# Antibody variants against a DUF982 domain-containing protein

Target, a DUF982 domain-containing protein from Nitrobacteraceae: MAWSDRFSDPIQIPNGDRIETLRDAGAYIARLPNCEYKTDAWRTATHLLIEAAEGAVSVELARFAILQAFAVEREKETLAL

Starting antibody Fv, numbered sequentially along each chain: VH: QVQLQESGPGLVKPSETLSLTCTVSGFSISYEIWHWVRQAPGKGLEWLGVIGSGGQTEYNTPFTSRLTISVDTSKNQFSLKLSSVTAADTAVYYCARTESSTIAHWGQGTLVTVSS VL: EIVLTQSPDFQSVTPKEKVTITCRASQSVGTSLHWYQQKPDQSPKLLIKHASTLQSGIPSRFSGSGSGTDFTLTINSLEAEDAATYYCQQSRDSPRTFGQGTKLEIK

Predicted structure:
């Protein structure tokens, strides 16, 4: 498996780029602030992304975990309002 | 330090559901990736599936219709349910933790016998 | 699904000798091949990860080599406690699969 592998559907970032490959997802996570990167949701997504890049799990499982991390982020923003 | 312990009924009747729980102590189950693996008596190891702490699951192909793996982070546990069991499902069942894509930290295993 | 075939299925070995176990994959797994030791009535124990990296706490008499489809586990000076069944396992492709095992006994 390779970091160049593509998601079946790109992940759309609000106000920004599309995450199309495992490498794109890794780059996005690497740019996250510590307060986001260390959340349970983003740490799980990171582990599943690495597993997918090595081939041990499907690319789609990593995609699912990333979408869950964004959903957790959105919920926190709503409650803070 | 990290300990994994399988628990559940040692005897299950054919056609019923095998249900096991892995209790993790000394380590948080959150943000990790967890496995179930089994071994029929006198046979080799068979990987069943994985779960991420957010409920993300992937199963070995023969089990996709019968296997459910779930996680309860508040109890630091993850679980296995295998429906419609037969004698072929008699095995020692292991829970384990992922480390660098390996299956590195194993529970002691628990024998489940499927018999009338 | 990637099938791993180990050789031999069984080997009776003399202490202090060199032992070699092979694992052949049905398609390339790169270096995503790991070795486990299982003693009777015990859980598997990770020995070698990523083809050649020794797991922490494992004696240096154990080593692994290979890439692609052909892999070798070597025990350079067999000790009595090394009597066990050895499994290779690949993590290159889902589902993860194990070899059928190689049982070592002491002569």
């Amino acid at each position: 498996m390779a970091w160049s592998d593509r998601f079946s559907d790109p992940i759309q970032i609000p106000n920004g780029d599309r995450i199309e490959t495992l490498r794109d997802a890794g780059a996005y996570i690497a740019r996250l602030p510590n307060c986001e990167y260390k959340t349970d949701a983003w740490r799980t997504a990171t582990h599943l992304l690495i597993e997918a890049a090595e081939g041990a799990v499907s690319v789609e499982l990593a995609r699912f975990a990333i979408l869950q991390a964004f959903a957790v982020e959105r919920e926190k923003e709503t409650l803070a309002l | 330090q990290v300990q994994l312990q399988e628990s559940g009924p040692g005897l299950v009747k054919p056609s019923e559901t095998l249900s096991l729980t892995c209790t993790v102590s000394g380590f948080s189950i959150s943000y990790e990736i967890w496995h179930w693996v089994r071994q029929a008596p006198g046979k080799g190891l068979e990987w069943l599936g994985v779960i991420g702490s957010g409920g993300q699951t992937e199963y070995n192909t023969p089990f996709t219709s019968r296997l459910t793996i779930s996680v309860d982070t508040s109890k630091n546990q993850f679980s296995l349910k295998l429906s419609s069991v037969t004698a072929a499902d008699t095995a020692v069942y292991y829970c384990a933790r992922t480390e660098s894509s390996t299956i590195a930290h194993w529970g002691q295993g628990t024998l489940v016998t499927v018999s009338s | 699904e990637i099938v791993l075939t180990q050789s031999p299925d069984f080997q009776s070995v003399t202490p202090k000798e060199k032992v070699t176990i092979t694992c052949r994959a049905s398609q390339s797994v790169g270096t995503s091949l790991h070795w486990y030791q299982q003693k009777p009535d015990q859980s598997p124990k990770l020995l070698i990860k990523h083809a050649s990296t020794l797991q922490s706490g494992i004696p240096s008499r154990f080593s692994g080599s290979g890439s692609g489809t052909d892999f070798t586990l070597t025990i350079n000076s067999l000790e009595a406690e090394d009597a066990a069944t050895y499994y290779c396992q690949q993590s290159r492709d889902s589902p993860r699969t194990f070899g059928q095992g190689t049982k070592l006994e002491i002569k």

All structures and binding outcomes here are computed predictions rather than measurements.

## Mutant 1

Heavy Tyr31Gly removes a ring resting against target Arg43. Would the modelled complex be more or less stable?

Far more stable, so this becomes the current lead. Glycine keeps the backbone hydrogen bond to target His47, while heavy Ser30 gains a backbone hydrogen bond and heavy Glu32 a salt bridge to target Arg43. The ring probably obstructs these neighbours.

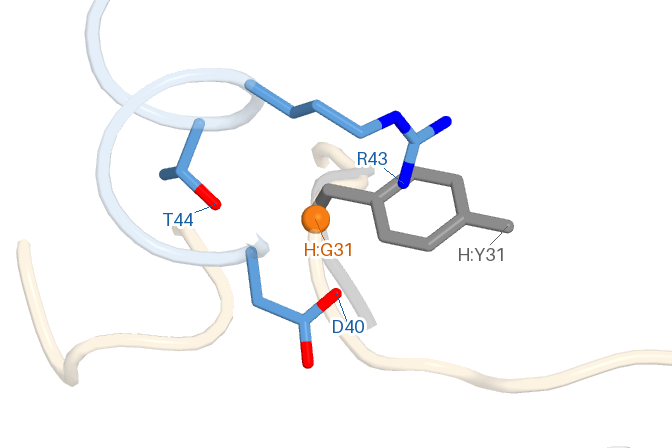
Heavy Tyr31Gly (old side chain gray, new residue orange) beside target Asp40, Arg43 and Thr44 (blue). Here and below, any dashes link polar atoms that lie close in one sampled model; a bond that most other predictions lack is treated as absent in the text.

## Mutant 2

Heavy Gln56Trp replaces a glutamine nestled among target Leu48, Leu61, Phe64 and Ala65 and hydrogen-bonded to target Gln68. Is predicted binding stronger, weaker or unchanged?

Far weaker. No reliable pose emerges, though tryptophan is plausibly too bulky for this niche.

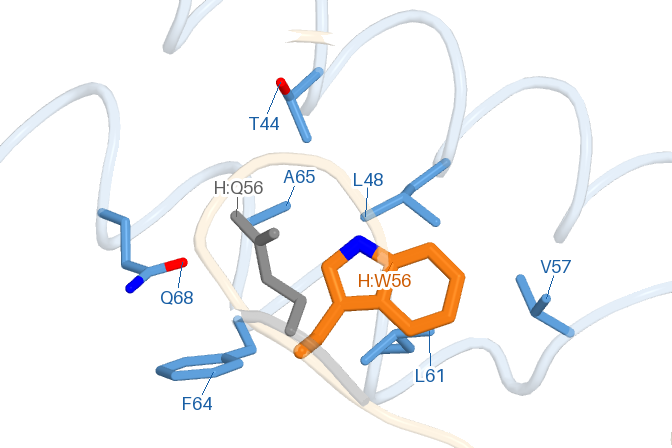
Heavy Gln56Trp, overlaid on the earlier pose, near target Leu48, Phe64 and Gln68.

## Mutant 3

Heavy Thr98Ser trims a residue that only grazes target Glu51. Is it predicted to be affinity-enhancing, affinity-reducing or neutral?

Affinity-enhancing, and the edit joins the current lead. Serine hydrogen-bonds to target Glu51, which loses a bond from heavy Ser101. Dropping the methyl may let the hydroxyl turn toward the carboxylate.

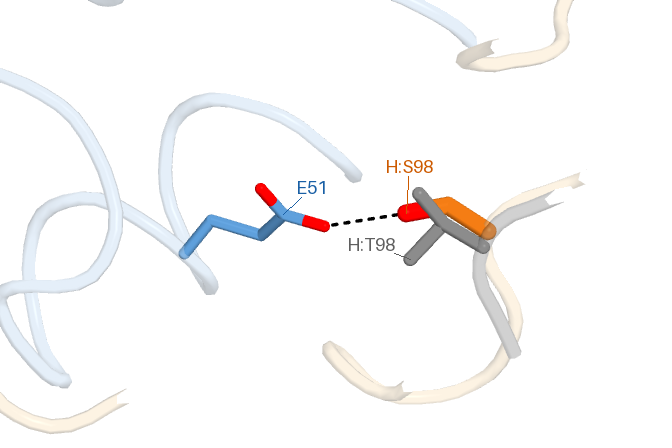
Heavy Thr98Ser beside target Glu51.

## Mutant 4

Heavy Ser101Lys replaces a hydrogen-bond partner of target Glu54. Would the computed complex gain or lose stability?

It loses a great deal and cannot be placed with confidence. Although the nearby target glutamates complement its charge, lysine may be too long to fit.

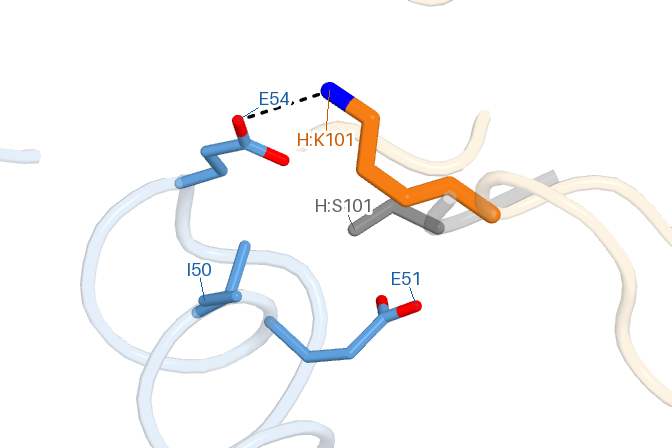
Heavy Ser101Lys near target Ile50, Glu51 and Glu54.

## Mutant 5

Heavy Gln56Asn + light Arg92Ile shortens the nestled glutamine and replaces an arginine touching target Met1. Should we expect a stronger binder, a weaker one or no change?

A much weaker one. Asparagine keeps the hydrogen bond to target Gln68 but loses packing against target Leu48 and Phe64; isoleucine merely skims the target. Shorter reach at heavy position 56 may be responsible, though neither edit is tested alone.

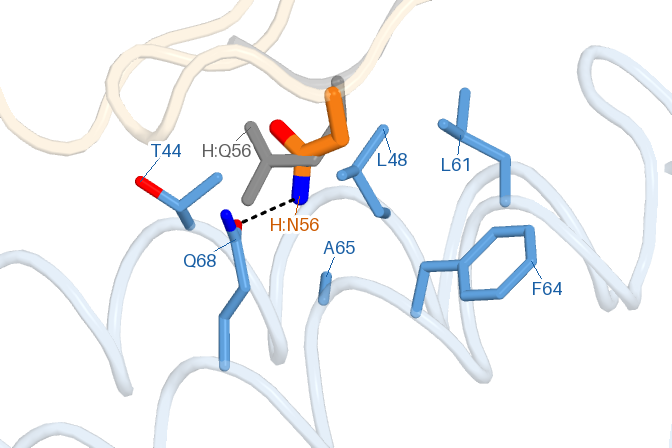
Heavy Gln56Asn among target Leu48, Leu61, Phe64 and Gln68.

## Mutant 6

Heavy Gly31Asp + light Ser94Trp changes a glycine near target Asp40 and a serine bonded, backbone to backbone, to target Gly55. Is modelled affinity enhanced, reduced or unaffected?

Greatly reduced, with no dependable pose. Aspartate might repel target Asp40, or tryptophan might crowd the target's loop, but their effects cannot be separated.

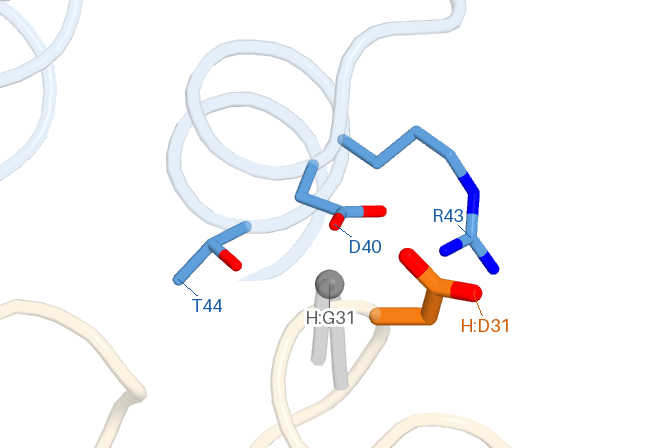
Heavy Gly31Asp, overlaid on the earlier pose, near target Asp40, Arg43 and Thr44.

## Mutant 7

Heavy Ile103Phe + light Asp93Arg alters an isoleucine without lasting target contact and an aspartate brushing target Gly55. Would the predicted complex be more or less stable?

More stable, so both edits enter the current lead. Neither new residue adds contacts, leaving the cause unclear. Elsewhere, heavy Glu32 gains a hydrogen bond to target His47 and heavy Ile33 settles against target Glu51, suggesting an indirect adjustment.

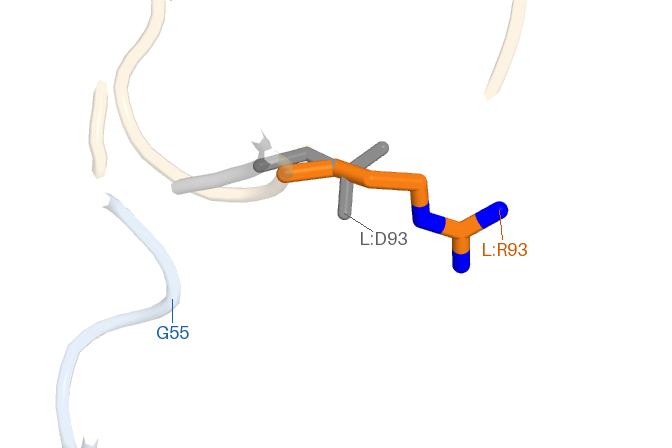
Light Asp93Arg beside target Gly55.

## Mutant 8

Heavy Ile33Gly deletes a side chain lying against target His47, Leu48 and Glu51. Which prediction fits: stronger binder, weaker binder or no change?

A far weaker binder. Glycine makes a backbone hydrogen bond to target His47, but the packing disappears, as does heavy Glu32's salt bridge. Isoleucine's nonpolar bulk probably anchors this loop.

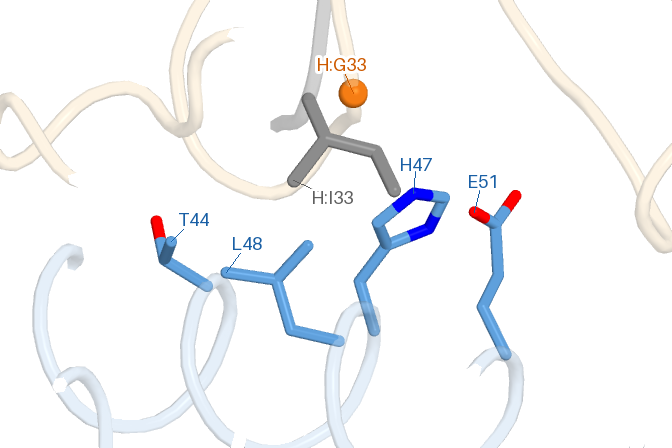
Heavy Ile33Gly facing target His47, Leu48 and Glu51.

## Mutant 9

Heavy Ser98Lys + light Ser32Tyr replaces serines that respectively hydrogen-bond to target Glu51 and graze target Glu54. Is the expected effect affinity-enhancing, affinity-reducing or neutral?

Strongly affinity-reducing. The larger residues press against those glutamates, but hydrogen bonds to target Glu51 and the backbone bond between light Ser91 and target Ala56 are lost. Either edit may crowd the site.

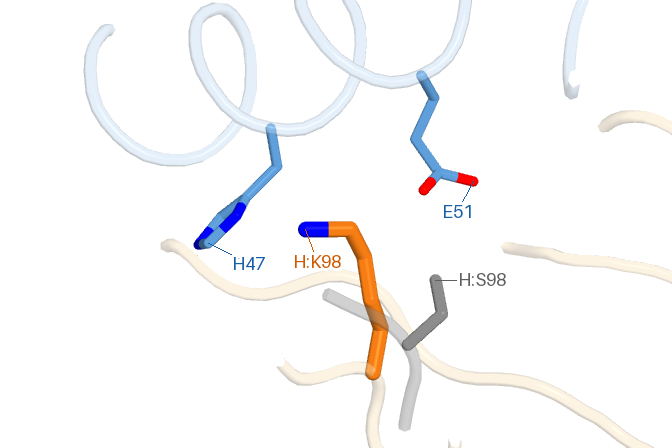
Heavy Ser98Lys near target His47 and Glu51.

## Mutant 10

Heavy Ser98His + heavy Ser101Asp replaces serines that together hydrogen-bond to target Glu51 and Glu54. Does computed stability rise, fall or hold?

It falls sharply, and the pose is uncertain. Histidine's bulk, or aspartate's negative charge beside the glutamates, could be responsible.

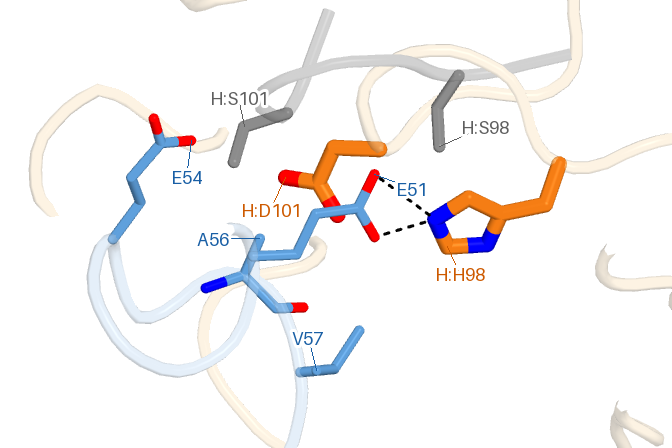
Heavy Ser98His + heavy Ser101Asp near target Glu51 and Glu54.

## Mutant 11

Heavy Ile33Leu + light Ser91Ala changes the isoleucine against target His47, Leu48 and Glu51 and the serine bonded to target Ala56. Is predicted binding stronger, weaker or unchanged?

About unchanged, so the current lead stays. Leucine covers the same residues and alanine keeps the backbone bond, which likely explains the tolerance.

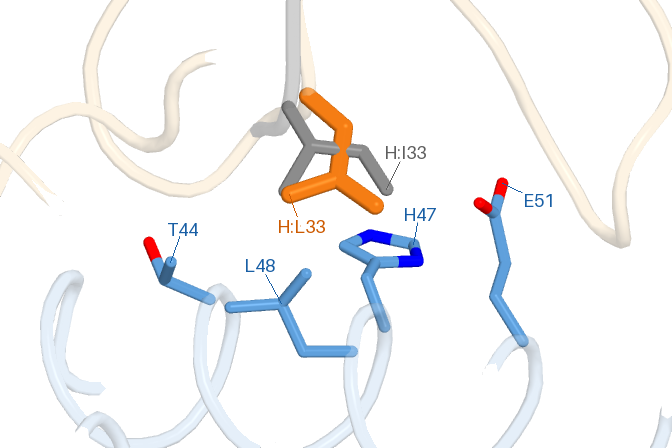
Heavy Ile33Leu facing target His47, Leu48 and Glu51.

## Mutant 12

Heavy Glu58Asp + heavy Ser100Glu changes residues hydrogen-bonded to target Ser58 and Glu54, respectively. Does this enhance, reduce or preserve modelled affinity?

It reduces it. Both new residues make only glancing contact. Aspartate may fall short of target Ser58, and glutamate may be repelled by target Glu54.

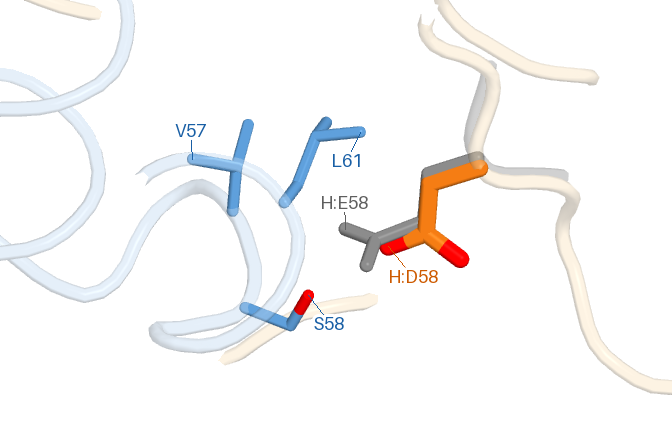
Heavy Glu58Asp near target Val57, Ser58 and Leu61.

## Mutant 13

Heavy Ile33Ser puts a small polar residue where isoleucine meets target His47, Leu48 and Glu51. Would the modelled complex be more or less stable?

Less stable. Serine hydrogen-bonds to target His47, but the packing and heavy Glu32's salt bridge vanish. Its hydroxyl may soften the loss compared with glycine.

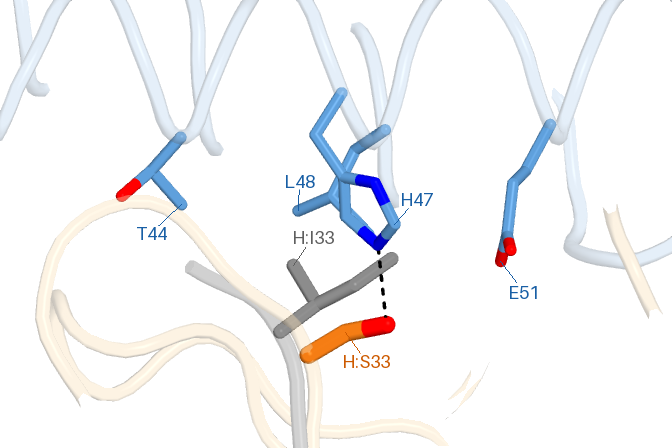
Heavy Ile33Ser near target Thr44, His47 and Leu48.

## Mutant 14

Light Arg92Asn replaces an arginine that now just brushes target Glu54 and Gly55. Is the prediction a stronger binder, a weaker binder or no change?

Essentially no change, and the edit is not kept. Asparagine touches the same residues just as faintly, suggesting that this side chain contributes little.

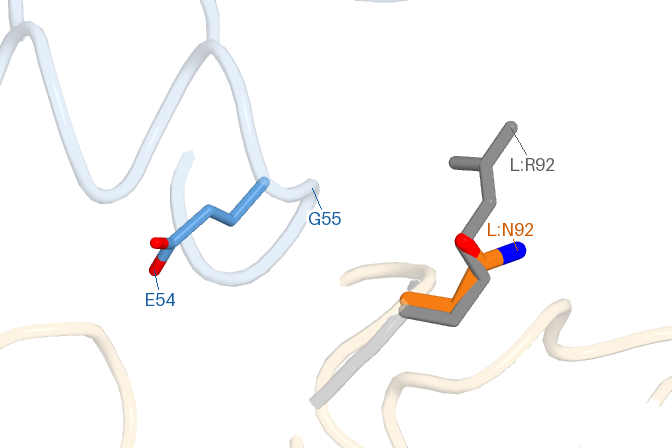
Light Arg92Asn beside target Glu54 and Gly55.

## Mutant 15

Heavy Gly31Tyr + light Arg92Asp changes a glycine skimming target Asp40 and Arg43 and an arginine skimming target Glu54. Is it predicted to be affinity-enhancing, affinity-reducing or neutral?

Strongly affinity-reducing. Tyrosine leans on target Asp40 and Arg43, and the latter loses its bonds to heavy Ser30 and Glu32. This echoes mutant 1 in reverse, although aspartate, in faint contact with target Glu54, may add repulsion.

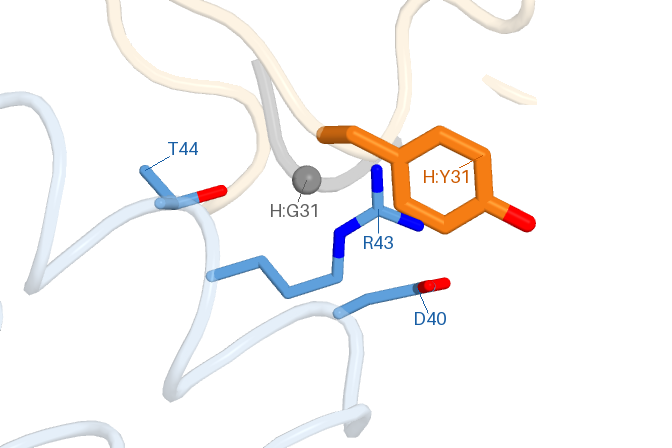
Heavy Gly31Tyr beside target Asp40, Arg43 and Thr44.

## Mutant 16

Heavy Gly31Tyr + heavy Ile33Met changes the glycine near target Arg43 and the isoleucine against target His47, Leu48 and Glu51. Would the computed complex be more or less stable?

Far less stable. Tyrosine hydrogen-bonds to target Asp40, yet heavy Ser30 and Glu32 again lose their bonds to target Arg43. Methionine no longer packs against target Glu51, so both edits may contribute.

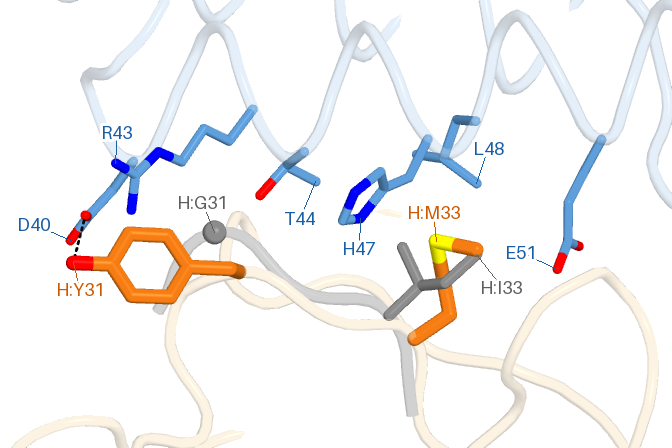
Heavy Gly31Tyr + heavy Ile33Met near target Asp40, Arg43, His47 and Leu48.

## What the predictions favor

The best design carries heavy Tyr31Gly + heavy Thr98Ser + heavy Ile103Phe + light Asp93Arg and is predicted to bind far better than the start.

Its sequence: VH: QVQLQESGPGLVKPSETLSLTCTVSGFSISGEIWHWVRQAPGKGLEWLGVIGSGGQTEYNTPFTSRLTISVDTSKNQFSLKLSSVTAADTAVYYCARSESSTFAHWGQGTLVTVSS VL: EIVLTQSPDFQSVTPKEKVTITCRASQSVGTSLHWYQQKPDQSPKLLIKHASTLQSGIPSRFSGSGSGTDFTLTINSLEAEDAATYYCQQSRRSPRTFGQGTKLEIK

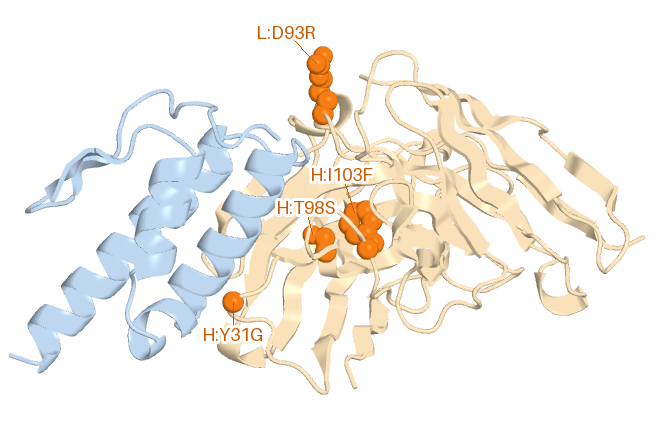
The final complex, target pale blue and binder pale orange, with side chains that differ from the start as orange spheres.

Along the target's helices, the predictions favor glycine at heavy position 31, apparently letting heavy Ser30 and Glu32 reach target Arg43, and a branched nonpolar residue, isoleucine or leucine, at heavy position 33. Heavy Gln56 suits the niche by target Leu48, Phe64 and Gln68, combining reach with a hydrogen-bonding amide.

Target Glu51 and Glu54 are best served by small hydroxyl side chains at heavy positions 98, 100 and 101, plus a salt bridge from light Arg96. The target's loop is held by the long acidic side chain of heavy Glu58 and the backbones of light Ser91 and Ser94.

The predictions disfavor tyrosine at heavy position 31, tiny residues at 33, tryptophan at 56 and lysine at 101. Less certainly, the paired edits also argue against shortening heavy Gln56 or Glu58 and against adding bulk or negative charge beside the target's glutamates.